A protein surface that mixes hydrocarbon with charge poses a chemical problem: a binder must cover the nonpolar patches without stranding polar groups away from water. The helices and loops of this site on L-2-amino-thiazoline-4-carboxylic acid hydrolase, from Lentisphaerota, presented such a mixture.

Target sequence: MLRYQENNELHRDFHGTTNTTLNYIAEKYGVDAVREILRRTGREVYKSIREKLARGDASELIEHLNWFFYREGAEFTLTVKHNEIVFEVFECPAIRHLQKLGLEISPHICLQTEEVNHGMCQDTPWRSSVEHLGFGHCRQIFRKES

Starting binder, a 66-residue miniprotein: MRRRRRDSALVEEIEEIYRELAMDDGEDDDPYRYLLFFFEYLVEKLTAEELREFLEKLKRQAERRS

The predicted pose of the binder on its target:
């Protein structure tokens, strides 16, 4: 894994850029447009995950959740059962980053979790949901139907 | 498909800032792929005037990081 060279960080400002982009889209085109881009992102950027889920293979999703959040330095648990994945994040790395930089946190930032997960599950037997347990604390659930 | 030549220069400038803000080295980096997709959506959805306004916001944010 390569780290951001100037400050020994994973990325210069991915979360700040995401935050600003979502706010701009919401301001100009409303929250439905925000949901649209996020769901399309899940569907297209994570197409490999989605195609495997469609075949009943959650291994790439599990690897993605574990790796992405590990490299972000997040505190999380990942519980895997045959038809259920429960992924709980105790301190959201995106919110932590935004607070560290002093940026105003978008009211739409958590839609990123909800709608990207929906997009990854689109046209698969899996469904996703998110439980918001507190500020920066969420539980992401993926369940395979039938 | 509403892109024009002037829009192409503007689009390239936004993409470069996005690359800078997202990057470690970018080759297999999920943040870069994610932001590139946002960028493609913005180009598809926003007018040239909106893209320029957005570029200005990104520049101000990037300057705070320097």
């Amino acid at each position: 894994m390569l780290r951001y060279q100037e400050n020994n960080e994973l990325h210069r400002d991915f979360h700040g850029t995401t935050n600003t982009t979502l706010n701009y889209i919401a301001e100009k085109y409303g929250v439905d447009a925000v949901r649209e881009i996020l769901r399309r992102t899940g569907r297209e950027v994570y197409k490999s995950i989605r195609e495997k889920l469609a075949r009943g293979d959650a291994s790439e999703l599990i690897e993605h959740l574990n790796w992405f959040f590990y490299r972000e330095g997040a505190e999380f648990t990942l519980t895997v059962k045959h038809n259920e994945i429960v992924f709980e994040v105790f301190e959201c790395p995106a919110i932590r980053h935004l607070q560290k930089l002093g940026l105003e946190i978008s009211p739409h930032i958590c839609l990123q979790t909800e709608e990207v997960n929906h997009g990854m599950c689109q046209d698969t037997p899996w469904r996703s949901s998110v439980e918001h347990l507190g500020f920066g604390h969420c539980r992401q659930i993926f369940r395979k139907e039938s | 498909m509403r892109r024009r030549r002037r829009d192409s220069a503007l689009v390239e400038e936004i993409e470069e800032i996005y690359r800078e803000l997202a990057m470690d080295d970018g080759e297999d980096d999920d943040p870069y792929r994610y932001l590139l997709f946002f960028f493609e959506y913005l180009v598809e959805k926003l007018t040239a005037e909106e893209l320029r306004e957005f570029l200005e916001k990104l520049k101000r944010q990037a300057e705070r990081r320097s």

All structures and effects described here came from computation, and none was measured in an experiment. Each variant was made from the best design so far, called the parent, and compared with it. Changes always refer to binder residues, and the partners they touch belong to the target.

The first variant was D29N/Y41F. Loop residue D29 had formed a salt bridge with target R71, while Y41, in helix 2, lay against I25 and I37. The prediction was level with the parent, which was retained. N29 found no steady partner, and F41 kept both isoleucine contacts, suggesting that the ring mattered more than its hydroxyl.

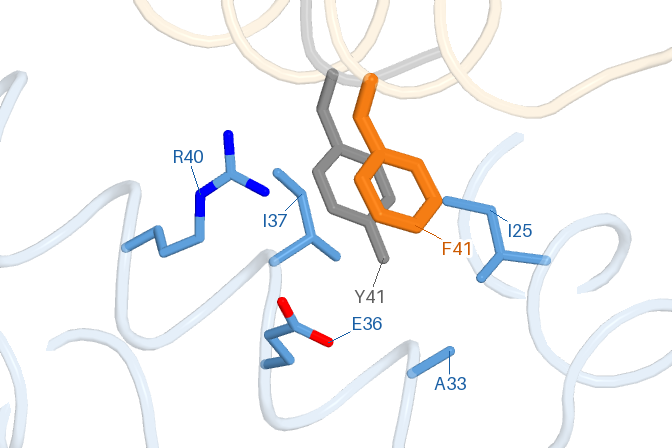
Y41F beside target I25, I37 and R40, with the old side chain gray, the new one orange and target residues blue. Throughout, dashed lines are the polar contacts of just the one model drawn; some don't hold up in repeat predictions, and the text doesn't count them.

D29E/L35M lengthened the same acid and replaced a helix 2 leucine resting on target F14 and T17. The predicted effect was neutral. Methionine covered the same residues. E29 lost R71, but binder D28 took over the salt bridge, so the acidic loop seemed to have charge to spare.

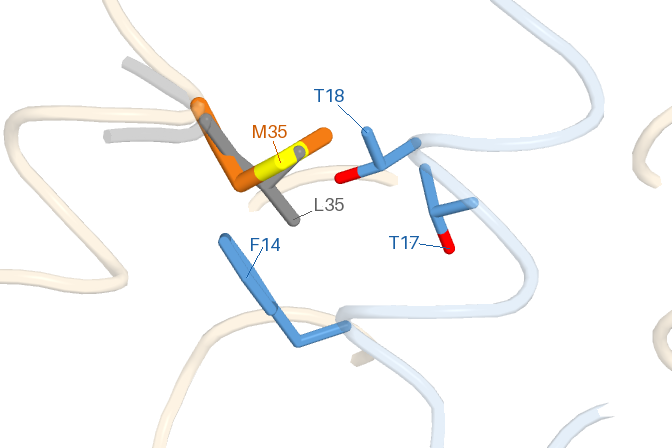
L35M with target F14, T17 and T18.

In D30E/R65V, the old D30 had only grazed target Y46, H64 and F68 from helix 2, and R65 had leaned on L101 from helix 3. This variant scored alongside the parent. E30 hydrogen-bonded to Y46 and V65 touched D13 and L101, but lost salt bridges to target R71 and R40 may have offset these gains.

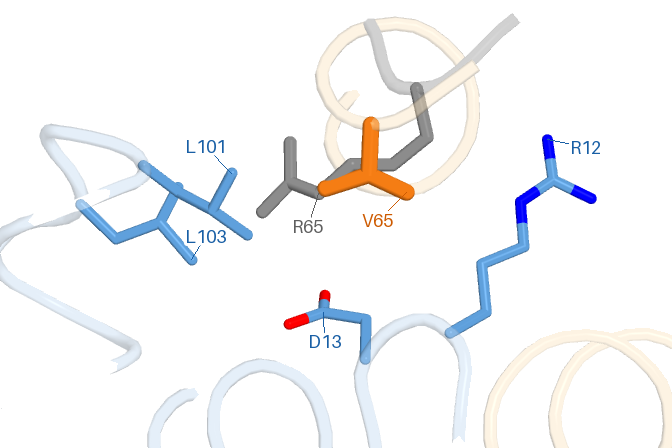
R65V among target R12, D13, L101 and L103.

F38H/L46M altered a helix 2 ring nestled among target T18, T21, L22, I37 and L38, and a loop leucine lying on Y24 and Y29. The modelled interface held steady. H38 kept I37 and hydrogen-bonded to T41, while M46 kept only Y24. Phenylalanine was apparently not essential at 38.

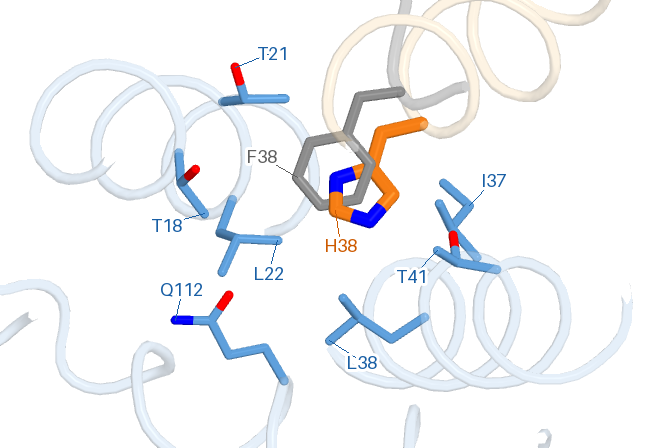
F38H with target T21, L22, I37 and T41.

Y34S/E50P changed two well-connected residues. Y34, in helix 2, had touched target F14, T41, Y46 and V116 and hydrogen-bonded to Q112. E50, in helix 3, had lain against Y24 and Y29, with hydrogen bonds to both. The variant came out far behind in the prediction. Both new side chains hardly reached the target, and the binder shifted position. Either loss could have been responsible, and proline may also have disturbed the backbone.

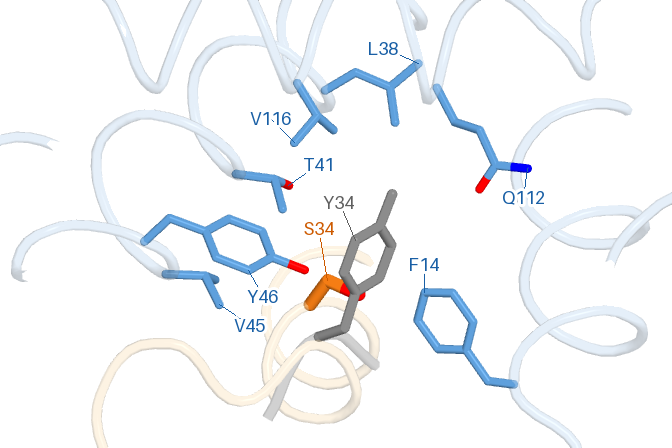
Y34S with target F14, T41, Y46, Q112 and V116.

T47F/F54A replaced a loop threonine that brushed target Y29 and a helix 3 ring that covered T20, T21 and Y24. The modelled interface deteriorated sharply. F47 remained peripheral and A54 made no lasting contact. Uncovering that patch was the likelier cause, since a methyl group cannot fill the space of a ring.

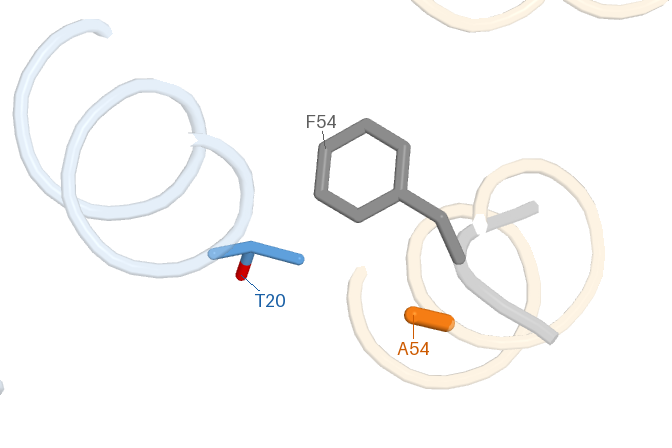
F54A near target T20, with the old binder laid onto the new pose.

D25F/Y34N exchanged a loop aspartate that skimmed target L2, along with the tyrosine spanning F14 to Q112. It scored about even with the parent. F25 settled against L10, H11 and F14, while N34 retained F14 and hydrogen-bonded to Y46. Tyrosine was therefore replaceable in this setting, although the new ring at 25 may have compensated.

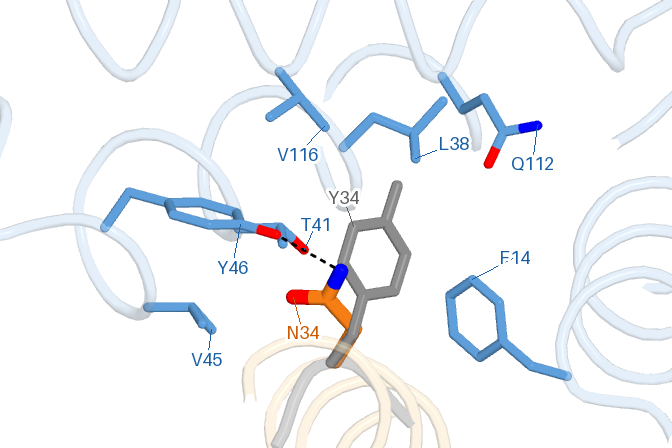
Y34N with target F14, T41, Y46 and Q112.

E27D/R65Y paired a loop glutamate lacking any steady partner with the arginine on target L101. The variant came out ahead in the prediction and became the parent. D27 also stayed free, whereas Y65 lay against R12 and D13 and hydrogen-bonded to D13. Tyrosine offers a flat face and a polar tip, which plausibly suited this charged loop, though its effect was not isolated.

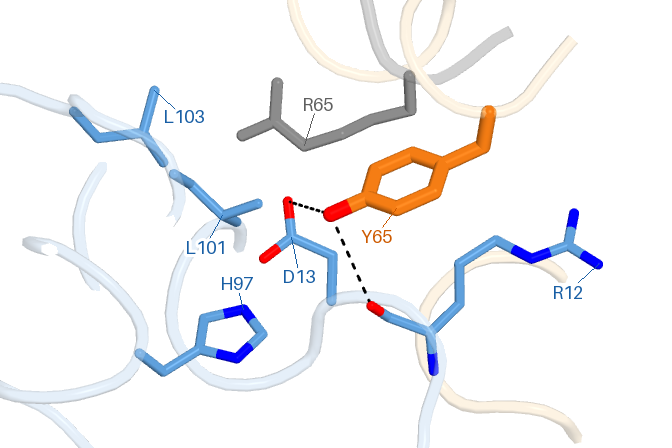
R65Y with target R12, D13 and L101.

Y34F/E50R removed the hydroxyl that bonded to target Q112 and reversed the charge beside Y24 and Y29. It scored below the new parent. F34 kept F14, T41 and V116 but lost Q112 and Y46. R50 kept the backbone hydrogen bond to Y24 but brought positive charge close to K28. Because Y34N had been tolerated without the Q112 bond, repulsion was a reasonable suspect.

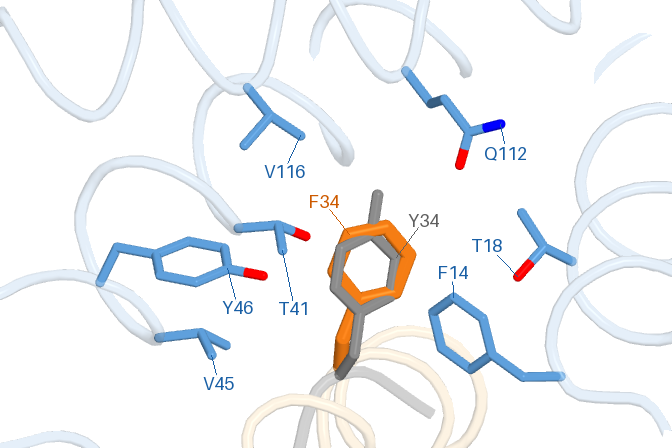
Y34F with target F14, Y46, Q112 and V116.

F37E/F38L replaced adjacent rings in helix 2. F37 had rested on target I37, R40, T41, E44 and V45, and F38 had occupied the patch around L22. The predicted effect was positive, and both changes were carried forward. E37 formed a salt bridge with R40 while still touching T41, E44 and V45, and L38 fitted against T21, L22 and I37. The pair probably matched the local chemistry, with an acid at the charged edge and hydrocarbon further in.

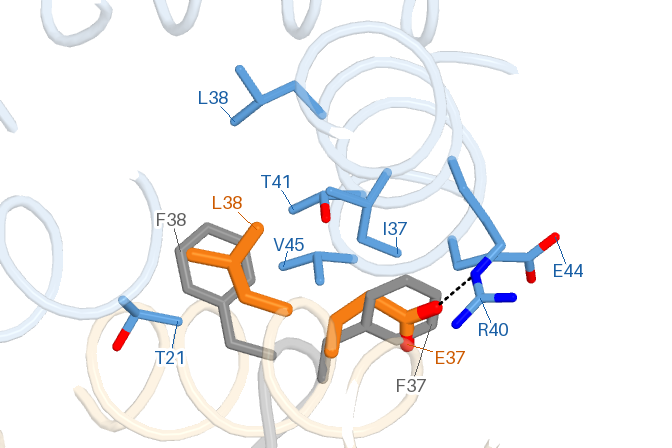
F37E and F38L with target T21, I37, R40, T41 and V45.

In D30I/Y41W, the aspartate had scarcely met target Y46, while the tyrosine now touched I25, Y29, A33 and I37. The predicted effect was negative. I30 settled on Y46 and W41 extended to R40, but the salt bridge between R40 and binder E44 disappeared, as did loop contacts with target L2 and Y4. The larger ring may have crowded its surroundings.

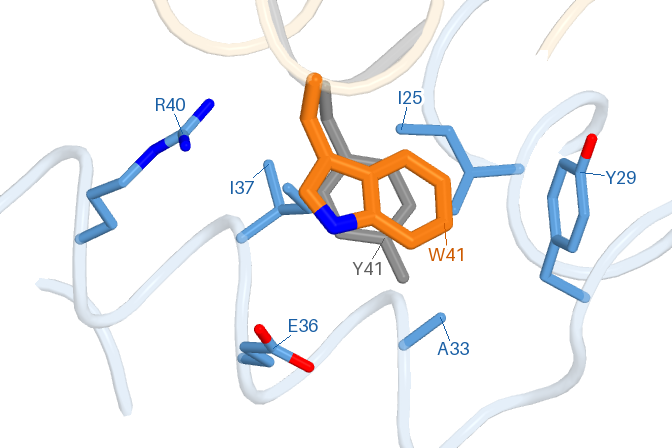
Y41W with target I25, Y29, I37 and R40.

D30I/P31D combined the same substitution near target Y46 with replacement of a proline that sat on H11 and F14 early in helix 2. It scored far below the parent. I30 touched V45 and Y46. D31 kept F14 and paired with R71, but H11 was released, and binder D24 lost its own bridge to R71. Proline's rigidity may have organized the preceding loop.

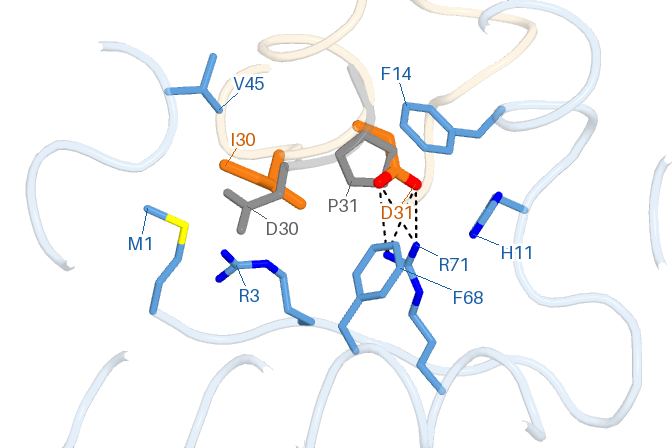
D30I and P31D with target H11, F14, V45 and R71.

D30I/Q61H again changed the lightly engaged aspartate, this time with a helix 3 glutamine that hydrogen-bonded to target D13, T17, T20 and the G16 backbone. The prediction was essentially unchanged. I30 met Y46, and H61 kept the D13 bond while resting on G16. Unless histidine masked a cost, D30I alone was unlikely to explain the preceding losses.

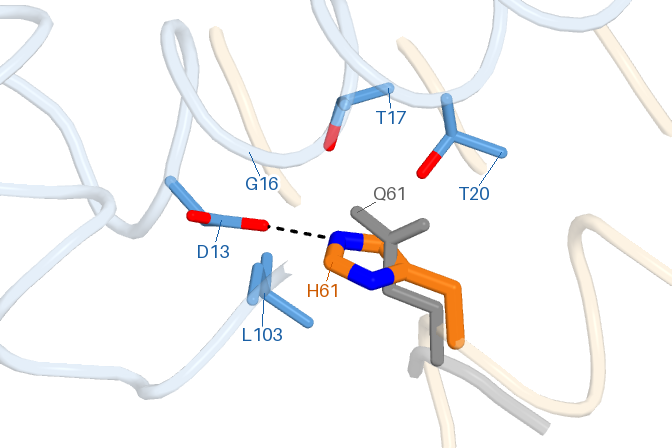
Q61H with target D13, G16, T17 and T20.

P31D/Y41W combined replacement of the proline on target H11 and F14 with that of the tyrosine over I25 and I37. The modelled interface deteriorated greatly. D31 again paired with R71 and W41 reached R40, while binder residues 22, 23 and 25 lost their hold on F14, Y4 and L2. Both variants containing P31D had fallen far, which pointed to the proline as the larger loss.

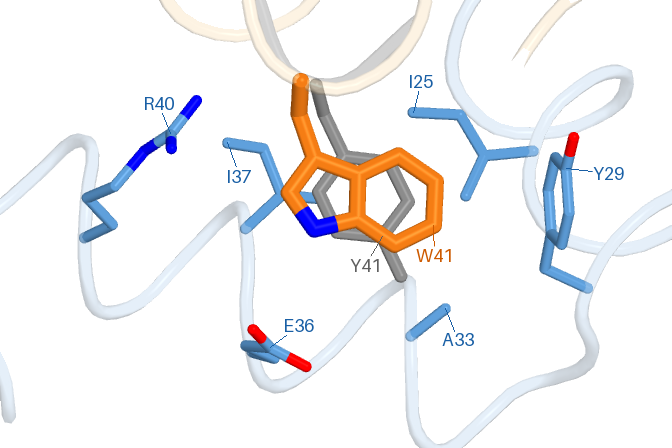
Y41W with target I25, A33, I37 and R40.

E20P/L46Q changed a helix 1 glutamate in faint contact with target R12 and the leucine on Y24 and Y29. It came out far behind in the prediction. P20 touched N7 and Q46 hydrogen-bonded to both tyrosines, but binder L21 lost its backbone bonds to R12 and D13, and binder Y18 its bond to T21. Proline may have distorted helix 1, though adding polarity at 46 could also have hurt.

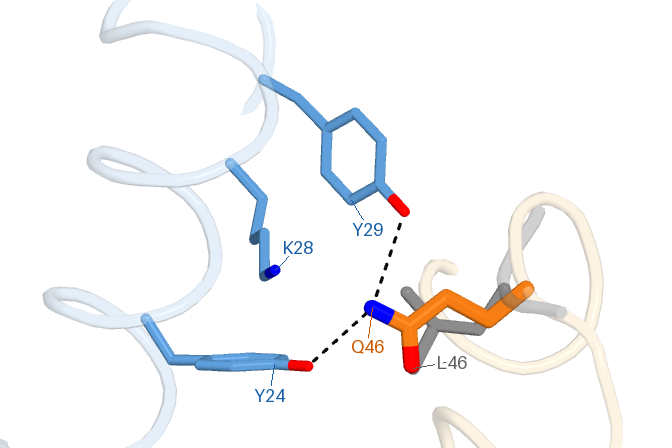
L46Q with target Y24, K28 and Y29.

Y18N/D28K replaced a helix 1 tyrosine that lay on target T17 and hydrogen-bonded to T21, and a loop aspartate paired with R71. It scored below the parent. N18 had no stable partner, and K28 lay against W67 without the salt bridge. Both shorter reach and reversed charge were plausible costs.

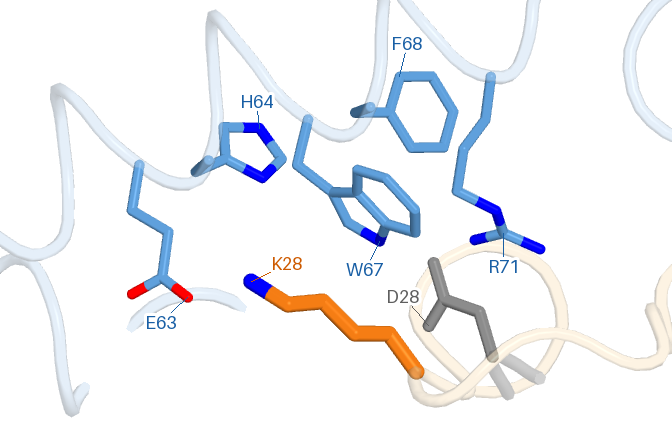
D28K with target H64, W67, F68 and R71.

The best design overall carried E27D/F37E/F38L/R65Y. It scored far above the start, with a confidently predicted interface.

Final sequence: MRRRRRDSALVEEIEEIYRELAMDDGDDDDPYRYLLELFEYLVEKLTAEELREFLEKLKRQAERYS

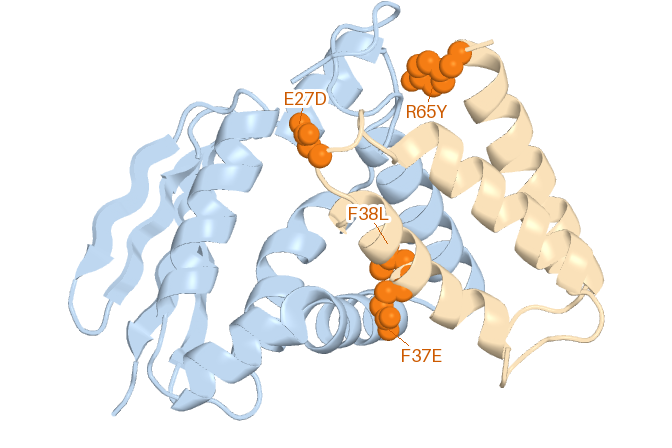
The final complex, with the target pale blue, the binder pale orange and side chains that differ from the start as orange spheres.

The predictions favored a binder that covered the target's nonpolar surface with closely fitted side chains: leucine at 38, leucine or methionine at 35 and 46, tyrosine or phenylalanine at 41, and a ring at 54. Tyrosine at 34 made broad contacts but could give way to asparagine alongside D25F. Proline at 31 and the backbone bonds from binder L21 to target R12, D13 and F14 appeared to secure the loop region.

Around that core, the models favored acids at 37, 50 and 28, facing target R40, K28 and R71, tyrosines at 18 and 65, and a hydrogen-bonding side chain at 61. They disfavored variants with aspartate at 31, tryptophan at 41, alanine at 54, proline at 20 or 50, or positive charge at 28 or 50. Since every change was tested in a pair, these individual preferences remained inferences.